Designing a minibinder against a plant UspA domain

The target was a UspA domain-containing protein from a flowering plant (Magnoliopsida), and the sequence used may cover only one domain. Its binding site combined largely hydrophobic strand residues with neighboring helices and loops rich in charged side chains.

Target sequence: MEQVDRRVGVAVDFSACSLKALKWAVDNVLRDGDSLILVAVRPEGHYEEGEMQLWEKTGSPLIPVSEFSDPIIMKKYGVKPDPETLDIVNTAAKQKQACIVAVMKILWGDPREKICEAIDNIPLSCLVIGNRGLGKLKRAILGSVSNYVVNNGACPVTVVKNVDNEHH

Starting binder, 76 residues: MRARRRAAEAAEFLVRAFTMDKEEFEREASEEFSPAIRRFILETYEKFKGEHRSPKNDREFFSYIDKLKEMVRREQ

Predicted starting complex, target first:
Amino acid sequence: MEQVDRRVGVAVDFSACSLKALKWAVDNVLRDGDSLILVAVRPEGHYEEGEMQLWEKTGSPLIPVSEFSDPIIMKKYGVKPDPETLDIVNTAAKQKQACIVAVMKILWGDPREKICEAIDNIPLSCLVIGNRGLGKLKRAILGSVSNYVVNNGACPVTVVKNVDNEHH
Amino acid sequence: MRARRRAAEAAEFLVRAFTMDKEEFEREASEEFSPAIRRFILETYEKFKGEHRSPKNDREFFSYIDKLKEMVRREQ
């Protein structure tokens, strides 16, 4: 019996909203031998640089975790990973002794469509996605992106909700 | 165990190869991996440089990652 290593995806948007989902995935889903795939979807831009226009159509190359903090490289992709995201990913690679590969895939366009494409084409074994932080509105129990991905994604999807159940 | 750790190290190295200086890549591959593994890593690098920018290339690339991990585990 061959054991297939998993590819665990986490949808990130580099705001505070996705941090809880990422940390939850690292703490509760990620195991030794897994690959951690950060899927970031950015709005299409009006850039005139050739590679940037091509990547908006095809997606970025896979970006290794060692490059997440390089501002020259990240500027080419139009993203700026926040320090807390970098800390979570680097800690997962080192402290859990998970022996993991951590990469990022950046896509441009509609996050509903693009996250489902990533599920199919990497392919992902499972996806962790946050509930976009609209919890102050009743309909924000599931954001439009997470709801779409739950209903249309071809792999198991876990939605991490912003639950304020602990008193401190 | 040790085999799983070595396999993850090889996979991570292959992903990093696309941003490494070529001479550094070749030196580290020679120092860290058997000739068979080094050859597979180099051949995979050459196949995918400039081509893994799309979702379809990702599927194929990860199949090579899986094969690399299996090869390393069998050597352990």

The structures and binding effects described here were all predicted by computation, and none was measured. Each mutant was made from and compared with the baseline, the best design up to that point. Mutations always refer to the binder.

1. V15->W/P55->H ranked worse than the starting design. In helix 1, binder V15 had rested against target P64 and V103, and tryptophan extended this to target L62 and V101. In helix 4, histidine replaced a glancing contact with target K105 by packing against target T58. The added contacts did not explain the decline, and neither mutation was kept.

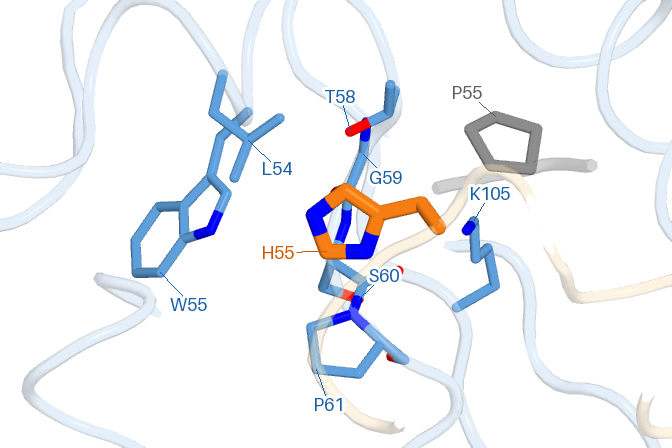
P55->H near target T58, P61 and K105, with the old binder laid onto the new pose (old side chain gray, new one orange, target residues blue). Each close-up shows one of several predicted models, with close polar atoms joined by dashes; the description keeps to bonds found in a majority of the models.

2. A8->L/T19->I/F61->Y/D66->Y was computed to be unfavorable and was dropped. Leucine reached beyond target C99 to I100 and V101, binder Y61 stayed on target L62, and binder R16 gained a salt bridge to target E67. However, isoleucine lost the threonine's hydrogen bond to that glutamate, and binder Y66 lay against target D5 without the former salt bridge to target R7. These polar losses may have outweighed the gains.

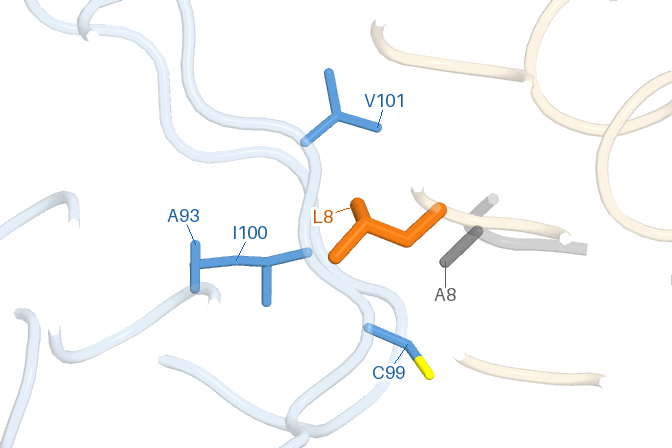
A8->L beside target A93, C99, I100 and V101.

3. R16->M/K69->G was predicted to be severely damaging, so the baseline stood. Binder R16 had touched target P64, while binder K69 had formed a salt bridge with target D5 and a hydrogen bond to the backbone of target G33. The mutant could not be placed reliably on the target. Glycine cannot make the lysine's bonds and tends to destabilize helices, which made it a plausible cause, though it was not tested alone.

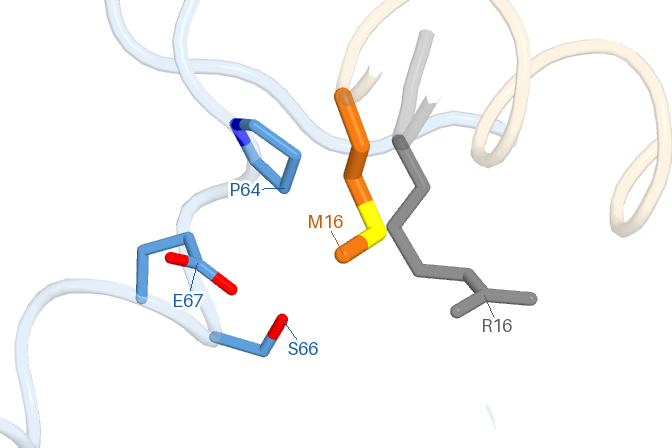
R16->M with target P64, S66 and E67.

4. T19->N/R59->V was predicted to diminish binding and was discarded. Asparagine left target E67 to touch target I73 and hydrogen-bond to target K76. Binder R59 had hydrogen-bonded to the backbones of target D120 and N121 and leaned on target P123, whereas valine only packed against N121. Losing the original hydrogen bonds at either position could have been responsible.

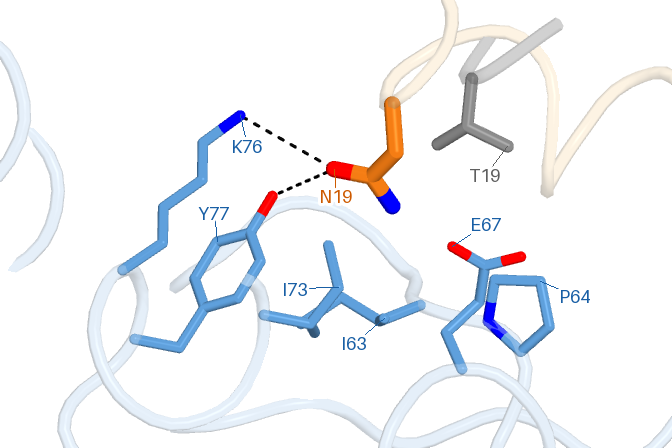
T19->N among target E67, I73, K76 and Y77.

5. K22->R/F62->W ranked better and became the baseline. Binder position 22, in helix 2, had no lasting target contact with either side chain. In helix 4, phenylalanine had sat among target R7, I37, L62 and I122, and tryptophan kept these while adding target S35 and V103. The larger ring probably covered this mostly hydrophobic patch more fully, although the two mutations were not separated.

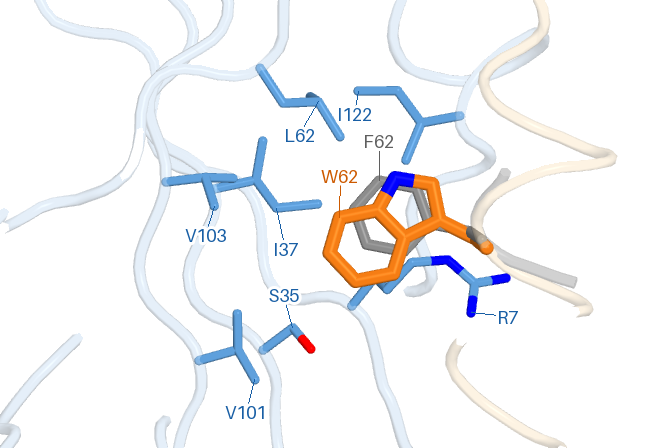
F62->W among target R7, S35, I37, L62, V103 and I122.

6. M1->Q/R5->E/E9->Y/R16->K was predicted to be tolerated, with no clear gain, and was not kept. The binder's first residue still only brushed the target, and position 5 shifted from target A98 to Q97. Binder position 9 remained without a stable partner, and lysine lay on target P64 as arginine had. Such small changes were consistent with the unchanged rank.

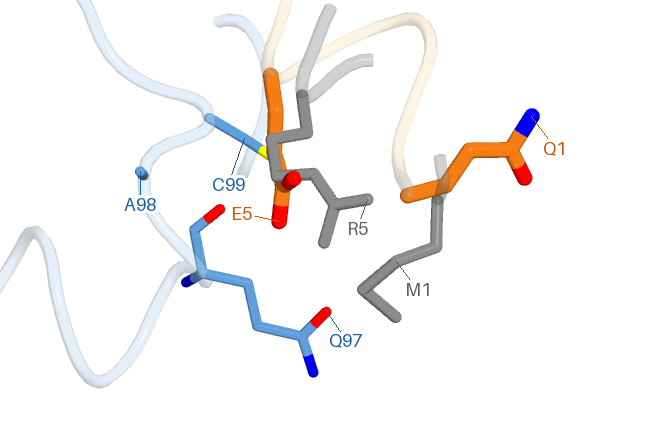
R5->E and M1->Q near target Q97, A98 and C99.

7. M1->S/R4->N was predicted to boost binding, and both mutations were carried forward. Methionine had only grazed target C99, whereas the serine's backbone hydrogen-bonded to target D32. In helix 1, asparagine kept the arginine's contact with target C99, packed against target D32 and G33, and also hydrogen-bonded to D32. Short polar residues appeared to let the binder's N-terminus settle against this acidic loop.

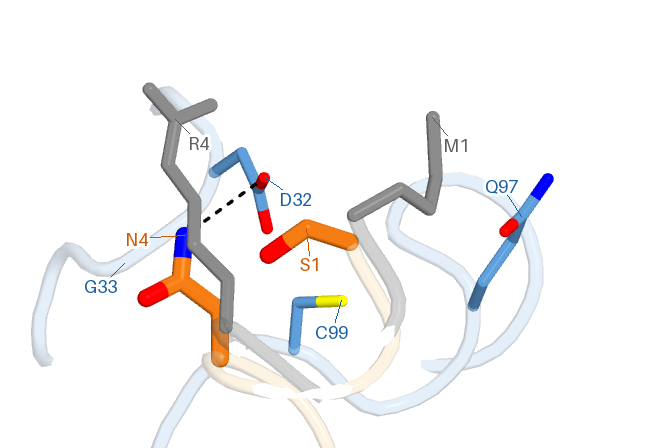
R4->N and M1->S beside target D32, G33, Q97 and C99.

8. R5->D/A8->L/R53->K/K56->E ranked far worse and was rejected. Aspartate gave up packing on target A98 for a faint contact with target C99, and binder position 8 moved from target C99 and I100 to G33 and C99. Binder positions 53 and 56 lost light contacts with target P61 and T58, respectively. The unmutated binder S1 and N4 also lost their hydrogen bonds to target D32, suggesting that the nearby mutations had dislodged the N-terminus.

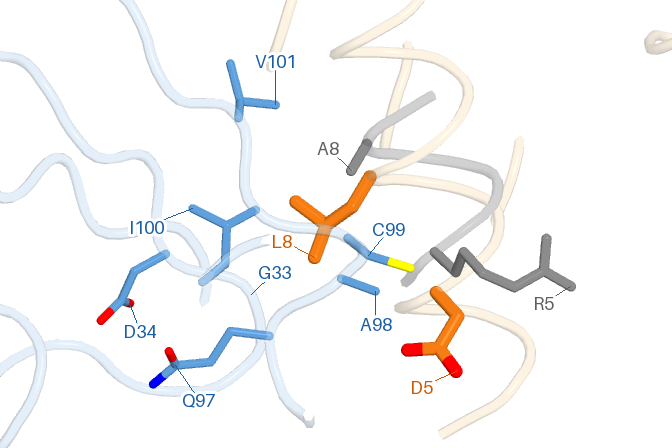
A8->L and R5->D near target G33, A98, C99 and I100.

9. E12->L/V15->I/E28->R/S54->E was predicted to be advantageous, and all four mutations entered the baseline. In helix 1, binder E12 had skimmed target P64, V65 and S66, while leucine packed against target P64 and V101. Isoleucine retained the valine's contacts with target L62, P64 and V103. Binder position 28 stayed off the interface, and position 54 lost its contact with target P61. Elsewhere, binder R16 traded target P64 for a salt bridge with target E67, and binder A8 left target C99. A better hydrophobic match around target P64 was a likely contributor, but no single mutation could be credited.

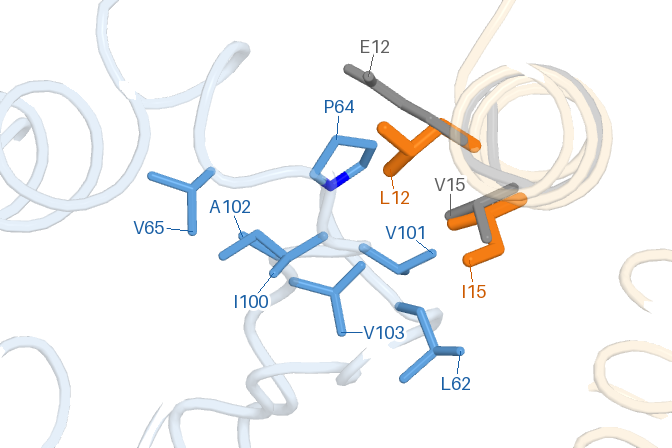
V15->I and E12->L against target L62, P64, V101 and V103.

10. I15->W/R16->A/K69->Q/R73->L was computed to be strongly unfavorable and was not retained. No dependable bound arrangement emerged. The mutations removed the charges behind the salt bridges from binder R16 to target E67 and from binder K69 and R73 to target D5. They also put a bulky ring where isoleucine had fitted against target L62, P64 and V103. Lost charge pairing, crowding or both may have been to blame.

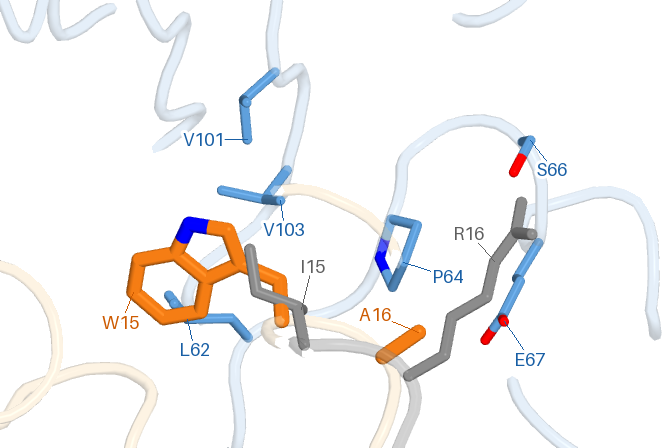
I15->W and R16->A near target L62, P64, E67 and V103, with the mutant laid onto the earlier design's pose.

11. L12->N/F18->I/W62->E/D66->E was predicted to diminish binding greatly, leaving the baseline in place. The mutant's position on the target was too uncertain to assign contacts. Binder L12 and W62 had both covered hydrophobic target surface, which asparagine and glutamate would be expected to suit poorly. Binder D66 had paired with target R7 while lying near target D5, so a longer acid might also have fitted less well. Binder F18 had made no consistent target contact.

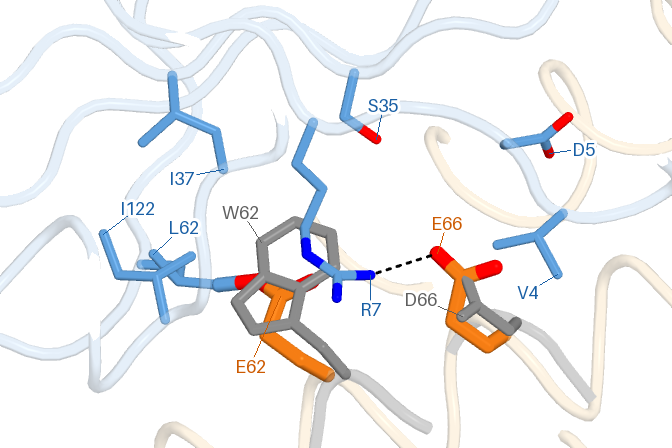
W62->E and D66->E with target D5, R7, I37, L62 and I122.

12. F61->S/R74->K ranked worse and was set aside. Serine lost the phenylalanine's packing against target L62, while binder position 74 had no stable partner before or after. Binder A8 replaced R5 on target C99, binder R16 regained target P64, and binder E70 came near the like-charged target E2. Reduced hydrophobic cover of target L62 was the simplest explanation.

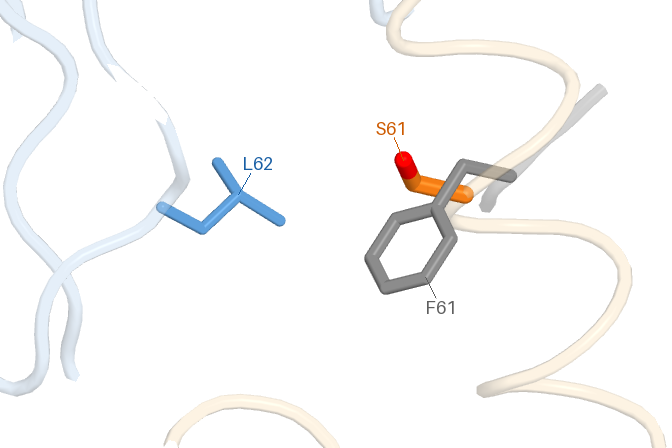
F61->S beside target L62.

13. R16->S/F61->L ranked about level with the baseline, which was kept. Serine lost the arginine's hydrogen bond to target S66 and salt bridge to target E67, and leucine made only slight contact with target L62. The bonds of binder R16 therefore seemed dispensable, pointing toward the other mutations in mutants 3 and 10. Leucine may have preserved enough hydrophobic bulk at binder position 61, where serine had not.

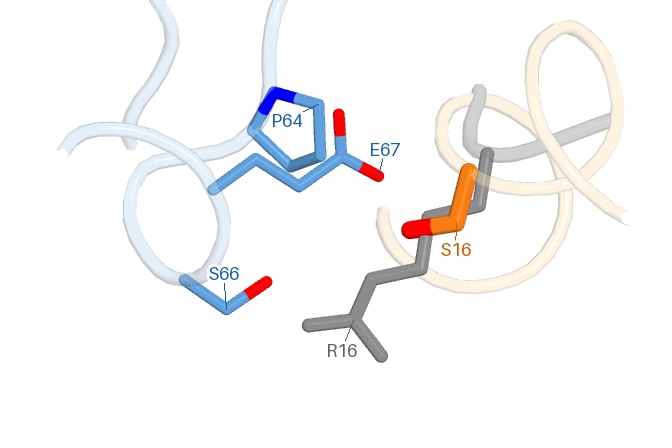
R16->S near target P64, S66 and E67.

14. R53->G/W62->F was computed to be roughly neutral and was not adopted. Glycine removed the binder loop's contact with target L54, phenylalanine gave up target S35 and V103, and binder A8 regained target C99. This tempered the reading of mutant 5, since in this setting the smaller aromatic ring appeared to serve about as well as tryptophan.

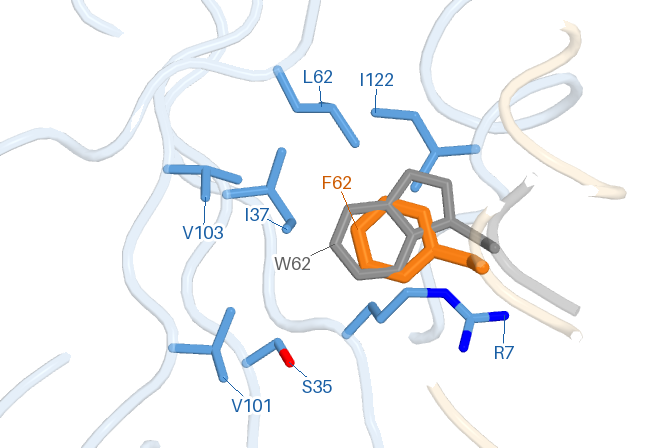
W62->F among target R7, S35, I37, L62, V103 and I122.

15. E54->H/R59->F was predicted to be tolerated but did not displace the baseline. Histidine restored a loop contact with target P61. Phenylalanine lost the hydrogen bond to target D120 but kept the backbone-to-backbone bond with target N121 and the packing on target P123, both of which valine had lost in mutant 4. That difference may explain the milder outcome. Binder A8 and E9 also picked up target C99, and binder R16 touched target P64.

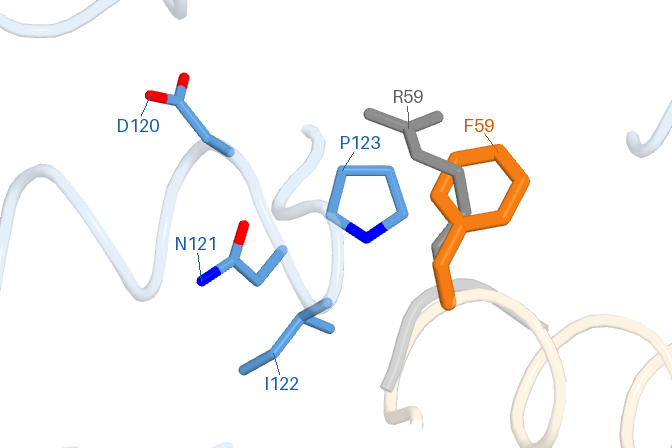
R59->F beside target D120, N121, I122 and P123.

The best design overall was mutant 9, which carried M1->S/R4->N/E12->L/V15->I/K22->R/E28->R/S54->E/F62->W. It ranked far better than the starting design, and its interface was predicted with confidence.

Final sequence: SRANRRAAEAALFLIRAFTMDREEFERRASEEFSPAIRRFILETYEKFKGEHREPKNDREFWSYIDKLKEMVRREQ

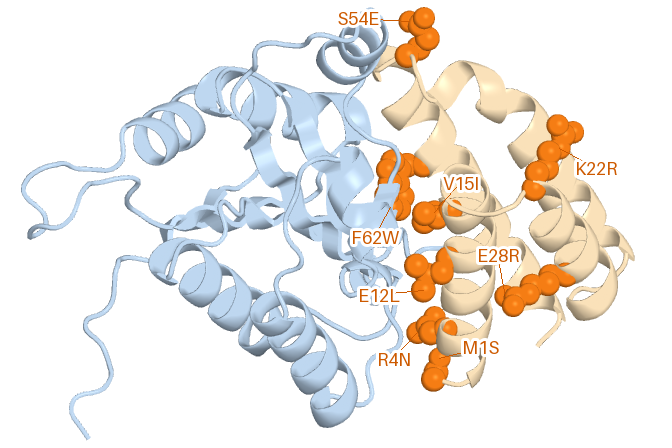
The final complex, with the target pale blue, the binder pale orange and the side chains that differ from the start as orange spheres.

Against this target, the predictions favored a hydrophobic center supplied by binder helices 1 and 4. It comprised an aromatic residue at position 62 over target I37, L62 and I122, phenylalanine or leucine at 61, and medium-sized aliphatic residues at 12 and 15 around target P64, V101 and V103.

Around that center, they favored matched polar partners: binder S1 and N4 at target D32, binder T19 at target E67, binder D66 at target R7, and positive charges at binder 69 and 73 facing target D5. Binder D58 paired with target K105 but was never varied. Binder position 59 accepted arginine or phenylalanine, both preserving the backbone bond to target N121, while position 16 tolerated lysine or serine.

The predictions disfavored designs with leucine at binder position 8, tryptophan at 15, valine at 59, serine at 61 or glutamate at 62, as well as those replacing binder T19, D66 or K69. Because every mutant combined mutations, these preferences remained inferences, and extra contacts alone did not ensure better predicted binding.